An arginine projects from a helix of the target, a type II toxin-antitoxin system antitoxin SocA domain-containing protein from Bacteroidales. Beside it lie a glutamate and a hydrophobic patch of valine, leucine and methionine, against which a 71-residue minibinder laid its β-sheet. All structures and binding outcomes described here were computed rather than measured.

Target sequence: MIDAKLAHKDLSFEFFLYKLIEWYRQSVPSDPQCVSLTRIKILKLLFFTSVIKTEDEHDLLDIFDNFYAMQHGPVESDIYNSISANQFRFYSFDGISLKLPSNITDESFHDLDDETKQNICNSLKELKKVNSHIVGYDPFKLVELSHQWNSWKRTYEVAGLMGKGSEKMSLKLIKEDEQFFI

Starting binder: MQKEIIEKEGRRFILIAFRKPASSDPSKVEYAFLAYDEKGDHLYYKFIEAEFDSPEAISRQLKKLVDEYLR

The two are predicted to dock like this:
Amino acid sequence: MIDAKLAHKDLSFEFFLYKLIEWYRQSVPSDPQCVSLTRIKILKLLFFTSVIKTEDEHDLLDIFDNFYAMQHGPVESDIYNSISANQFRFYSFDGISLKLPSNITDESFHDLDDETKQNICNSLKELKKVNSHIVGYDPFKLVELSHQWNSWKRTYEVAGLMGKGSEKMSLKLIKEDEQFFI
Amino acid sequence: MQKEIIEKEGRRFILIAFRKPASSDPSKVEYAFLAYDEKGDHLYYKFIEAEFDSPEAISRQLKKLVDEYLR
Repeated sequence: MIDAKLAHKDLSFEFFLYKLIEWYRQSVPSDPQCVSLTRIKILKLLFFTSVIKTEDEHDLLDIFDNFYAMQHGPVESDIYNSISANQFRFYSFDGISLKLPSNITDESFHDLDDETKQNICNSLKELKKVNSHIVGYDPFKLVELSHQWNSWKRTYEVAGLMGKGSEKMSLKLIKEDEQFFI
Repeated sequence: MQKEIIEKEGRRFILIAFRKPASSDPSKVEYAFLAYDEKGDHLYYKFIEAEFDSPEAISRQLKKLVDEYLR
């Protein structure tokens, strides 16, 4: 009960991964095992997917609501910790490398509500429409793109002013920010 | 650095202002105004490229930031 929100966040992230991998394989058919879809790339792509549709009533920032401005861009801290602890049902990570489950299907996600599934699909669809190549960017390029966001720049600057290595990004400021997806 | 704590709408805010060289032009002055929600670790901020000539002017800007946050 106490962790119900985190359990929902973790399952939502796994569904995001499931659909992201589908897109990745279409865009990078030379890497069907997603060797290059590493931890850093996934965390950055989660940020861009979470923020692409902030005006809708089905805002992914209601789910992925704990982004921190870190040296290498915005990071959802709860997901970062869940990856490090391998606390997922289907996916796991060996260091920076994603480990793919053998038989995952739409039915694997029957415990996730249809509204959240639809929101994730719609956000990925919109991100793909805006930049169909972003899923194939190398980690450095994704980090550089995330650094263009004033909500990251200014929050990271605030972290430095406070003597800290990172600082939590305000959802309000993320939603008000000029957006960069290319 | 100017710091104050206020309560508004049943919530406590830690308010901090830093005077720094402007990010756009180091020869100019910029203030970073910060509001922390004491109950959580939420941060709201505003950077203003201007000089503020009294602690009272800075305090008014900090309180304005809280009003903007609560809207």

The starting binder, which served as the first lead, formed salt bridges from Glu30 to that arginine, Arg154, and from Lys20 to target Glu157. Its aliphatic and aromatic side chains covered target Val158, Leu161 and Met162.

## Asparagine at 43

L43N, on strand 4, was predicted to be neutral and was not retained. The leucine had rested against target Val158 and Glu167, whereas the asparagine hydrogen-bonded to Glu167 and the backbone of Lys168. Binder Lys20 also settled against target Glu157. The new contacts apparently offset the lost packing.

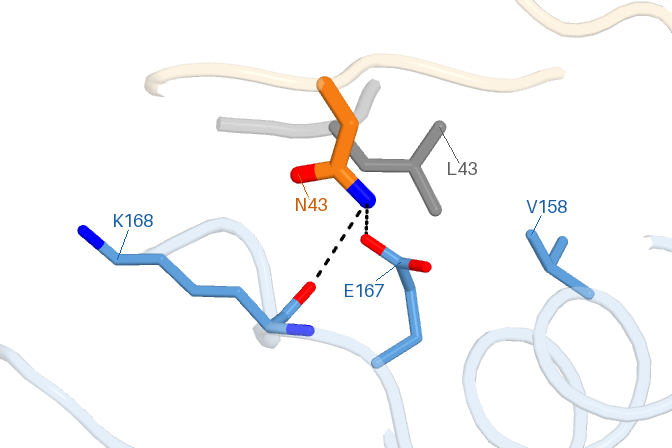
L43N near target Val158, Glu167 and Lys168, with the old side chain gray, the new one orange and target residues blue. Dashes in these pictures mark polar contacts in a single prediction; the text follows the consensus of the predictions, so the two can differ.

## Positions 44 and 69

Y44F+Y69T underperformed the current lead in silico. Binder Tyr44, on strand 4, had lain against target Lys172 and Leu173, while Tyr69, on the binder helix, only grazed Lys172. The variant could not be placed reliably, and the cost could not be divided between its edits.

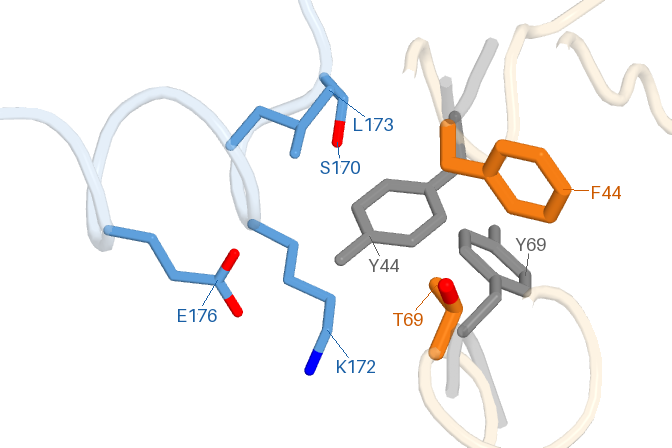
Y44F+Y69T overlaid on the earlier pose, with target Ser170, Lys172, Leu173 and Glu176.

## Valine at 34

L34V, on strand 3, made no appreciable predicted difference, so the current lead stood. Leucine had reached both Val158 and Met162 of the target, and the shorter valine reached only Val158. Binder Ile16, Phe18 and Tyr36 also covered the methionine, which may explain the tolerance.

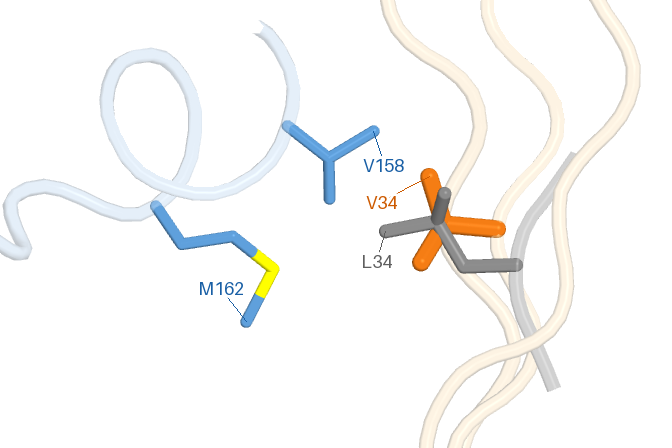
L34V beside target Val158 and Met162.

## Valine at 69

The predicted effect of Y69V alone was negative, and the tyrosine was kept. Its marginal contact with target Lys172 hardly explains this, and the variant gave no dependable pose. One possibility is that β-branched residues, valine here and threonine earlier, suit the binder helix poorly.

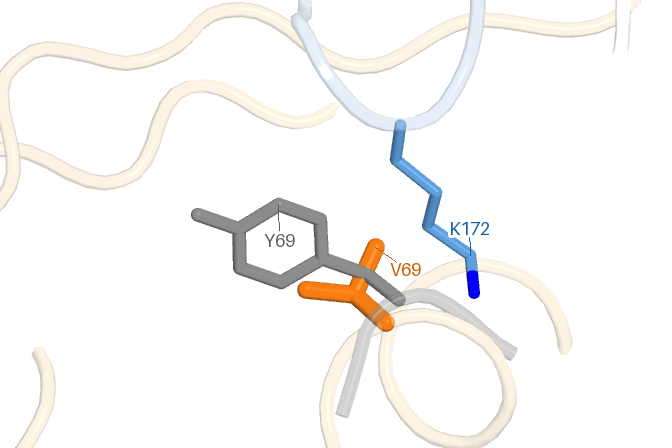
Y69V superimposed on the earlier pose, near target Lys172.

## Positions 34 and 47

L34V+F47E was predicted to be deleterious and was set aside. No reliable complex emerged, but in the current lead Phe47, on strand 4, had spanned target Arg154, Glu157 and Val158. Since L34V alone was neutral, F47E was the likelier cause: it removed an aromatic surface and would bring a negative charge near Glu157.

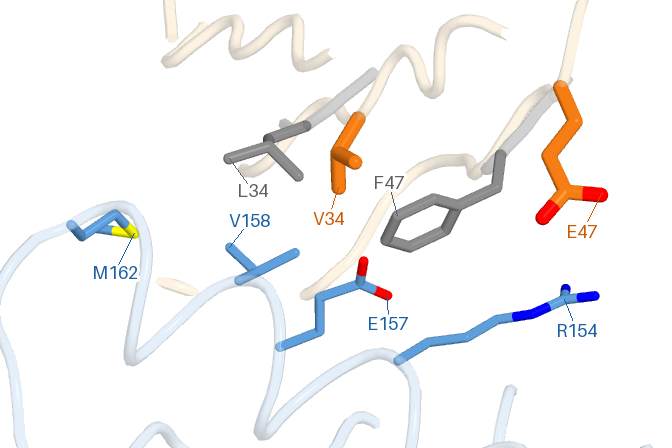
L34V+F47E with target Arg154, Glu157, Val158 and Met162.

## Positions 36 and 47

In silico, Y36L+F47E underperformed the current lead, which remained the starting design. Binder Tyr36, on strand 3, had contacted target Met162 and Glu167 and hydrogen-bonded to the latter, which a leucine side chain cannot do. With the pose uncertain and F47E again present, the value of that bond remained unresolved.

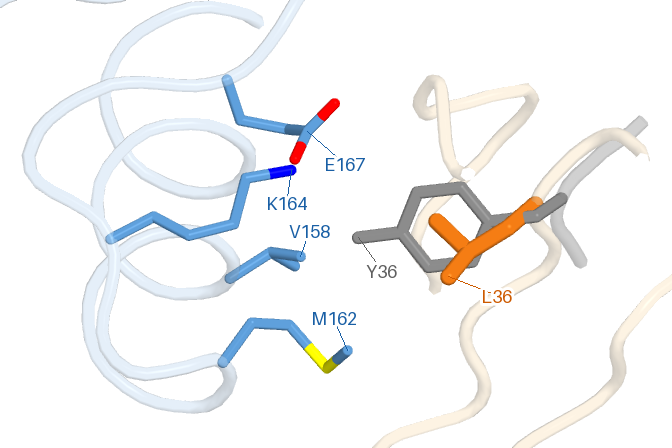
Y36L among target Val158, Met162, Lys164 and Glu167.

## Positions 16 and 45

I16Y+Y45F outperformed the starting design in silico and became the current lead. On strand 2, Tyr16 met target Met162 as the isoleucine had. On strand 4, Phe45 kept the tyrosine's contacts with target Arg154, Thr155, Val158 and Leu173, while binder Lys20 gained packing against target Glu157. An aromatic ring may suit the methionine, or position 45 may fit better without a hydroxyl, but neither edit was tested alone.

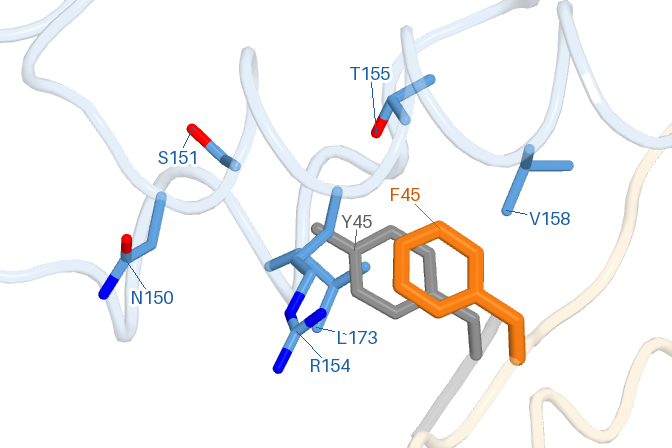
Y45F with nearby target residues, including Arg154, Thr155, Val158 and Leu173.

## Glutamine at 30

E30Q, on strand 3, had a negative predicted effect and was dropped. The glutamate had formed a salt bridge with target Arg154 despite lying near target Glu157, whereas glutamine scarcely reached either. The attraction to the arginine therefore seemed to outweigh the repulsion between the two acids.

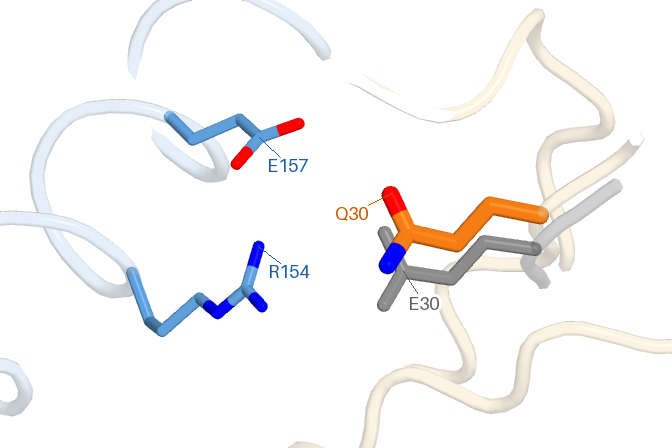
E30Q facing target Arg154 and Glu157.

## Positions 30 and 34

E30Y+L34W was predicted to be strongly deleterious, and neither edit was kept. No trustworthy pose was obtained. Tyrosine would forfeit the salt bridge to target Arg154, and tryptophan may be too bulky for the space over target Val158 and Met162, where leucine and valine had both fitted.

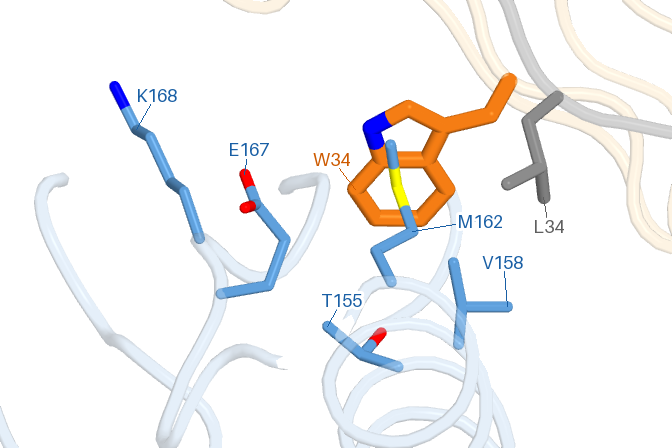
L34W amid target Thr155, Val158, Met162, Glu167 and Lys168.

## Aspartate at 18

With F18D, on strand 2, the binder underperformed in silico, leaving the current lead unchanged. The phenylalanine had covered target Leu161 and Met162, but aspartate only brushed Leu161. A short, charged side chain was probably a poor cover for this hydrophobic patch.

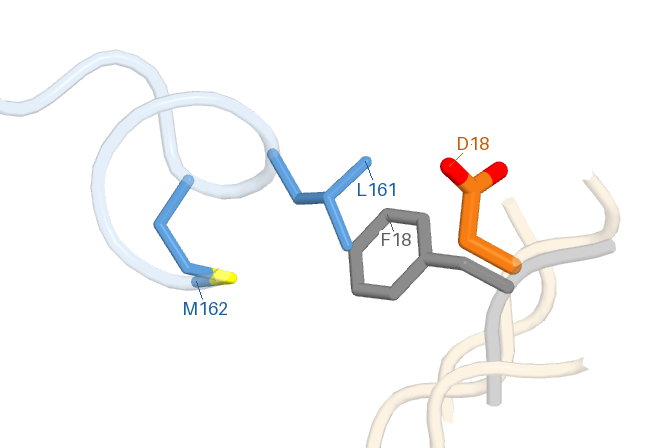
F18D next to target Leu161 and Met162.

## Positions 16 and 47

For Y16F+F47Y the predicted effect was strongly negative, and the pair was rejected. Binder Tyr16 had touched target Met162, and binder Phe47 had lain across target Arg154, Glu157 and Val158. One ring lost a hydroxyl and the other gained one, but without a credible pose the contacts could not explain so large a penalty.

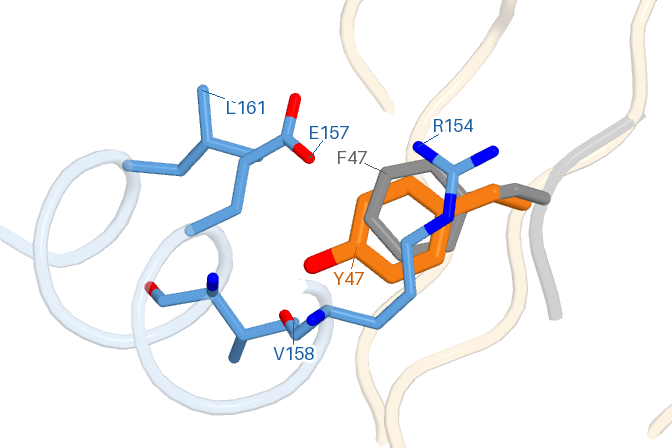
F47Y laid onto the earlier pose, with target Arg154, Glu157, Val158 and Leu161.

## Positions 16 and 18

Y16F+F18K was predicted to be beneficial, and both edits entered the current lead. Phe16 stayed against target Met162, while Lys18 lay along target Leu161 and hydrogen-bonded to its backbone. Elsewhere, binder Lys20 reached Leu161 and binder Asp41 gained packing and a salt bridge with target Lys168, although binder Phe45 lost contact with target Val158.

Unlike aspartate, lysine offers a long aliphatic stem ending in a hydrogen-bond donor, which may be why it suited this site, though the gain cannot be assigned to either edit. The tolerance of Phe16 here also pointed to F47Y as the main liability in the preceding variant.

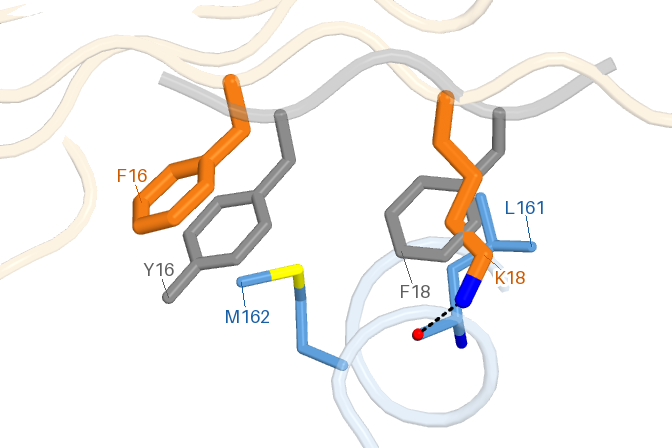
Y16F+F18K against target Leu161 and Met162.

## Positions 30 and 44

E30Q+Y44E underperformed the current lead by a wide margin in silico and was discarded. Binder Tyr44 had by now been contacting target Lys172, Leu173 and Glu176, with a hydrogen bond to the last. The variant's placement was uncertain, but glutamate would remove the ring and might repel Glu176, compounding the loss of the salt bridge from position 30.

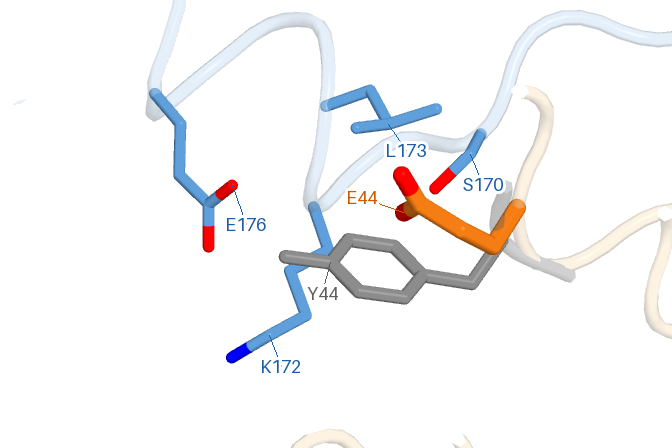
Y44E mapped onto the earlier pose, beside target Ser170, Lys172, Leu173 and Glu176.

## Histidine at 45

F45H had a large positive predicted effect and was carried forward. His45 kept the contacts with target Arg154, Thr155 and Leu173 and restored the one with Val158, while binder Phe47 gained contact with target Leu161. A smaller, polar ring may fit this partly polar pocket better than phenylalanine or tyrosine, although the contacts alone did not account for the size of the gain.

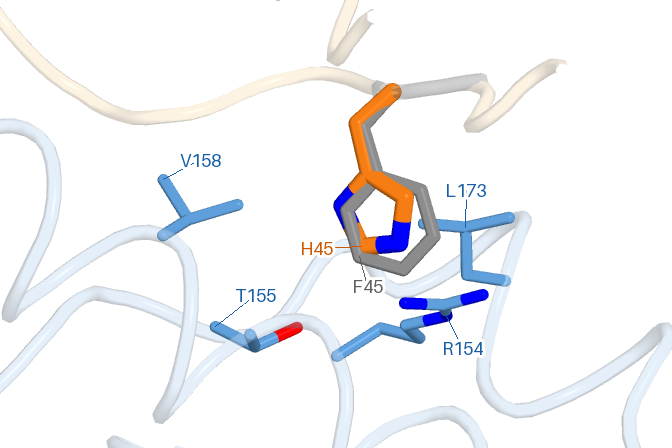
F45H surrounded by target Arg154, Thr155, Val158 and Leu173.

## Glutamate at 42

H42E, in the loop before strand 4, was predicted to be severely deleterious and was not adopted. The histidine had nestled against target Glu167 and Lys168 and hydrogen-bonded to the Lys168 backbone. Glutamate retained only the contact with Glu167, so the penalty plausibly combined lost interactions with repulsion between acids.

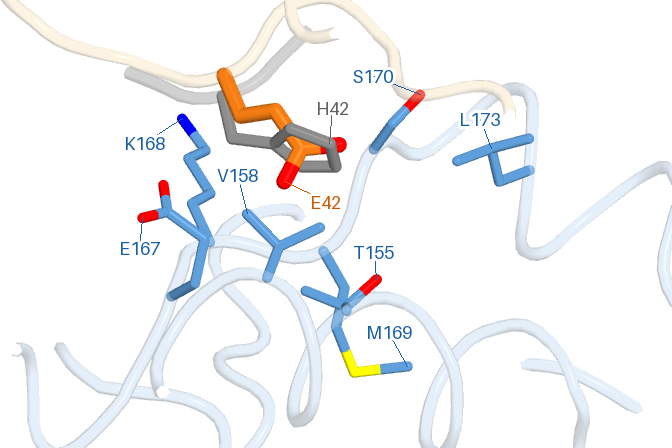
H42E with neighbouring target residues, including Glu167, Lys168, Met169 and Ser170.

## The resulting interface

The best design overall carried I16F+F18K+Y45H relative to the start. It far outperformed that design in silico, and its interface was predicted with confidence.

Final binder: MQKEIIEKEGRRFILFAKRKPASSDPSKVEYAFLAYDEKGDHLYHKFIEAEFDSPEAISRQLKKLVDEYLR

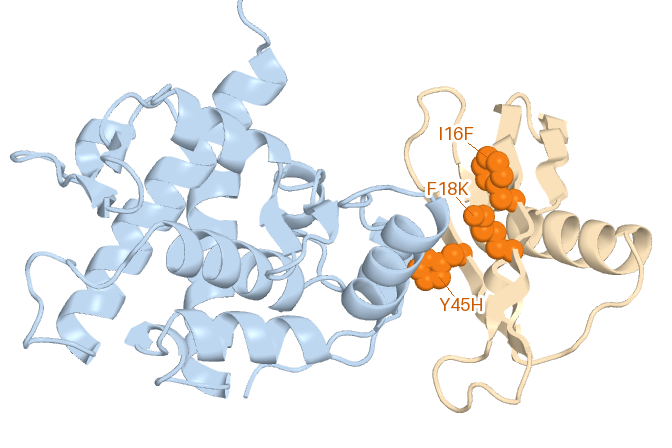
The whole final complex, with the target pale blue, the binder pale orange and side chains that differ from the start as orange spheres.

Against this target, the predictions favored a sheet that covers Val158, Leu161 and Met162 while satisfying the surrounding polar groups. On the binder, that meant aromatic rings at 16 and 36, leucine or valine at 34, phenylalanine at 47, a long side chain such as lysine at 18 and, most clearly, histidine at 45. Around this core, binder Glu30, Lys20 and Asp41 paired with target Arg154, Glu157 and Lys168, respectively. Binder His42 engaged the target loop, and binder Tyr44 and Tyr69 met target Lys172.

The predictions disfavored acids at binder positions 18 and 42, loss of the charge at 30 and valine at 69. On the weaker evidence of paired edits, they also argued against glutamate at 44 or 47, tyrosine at 47 and tryptophan at 34.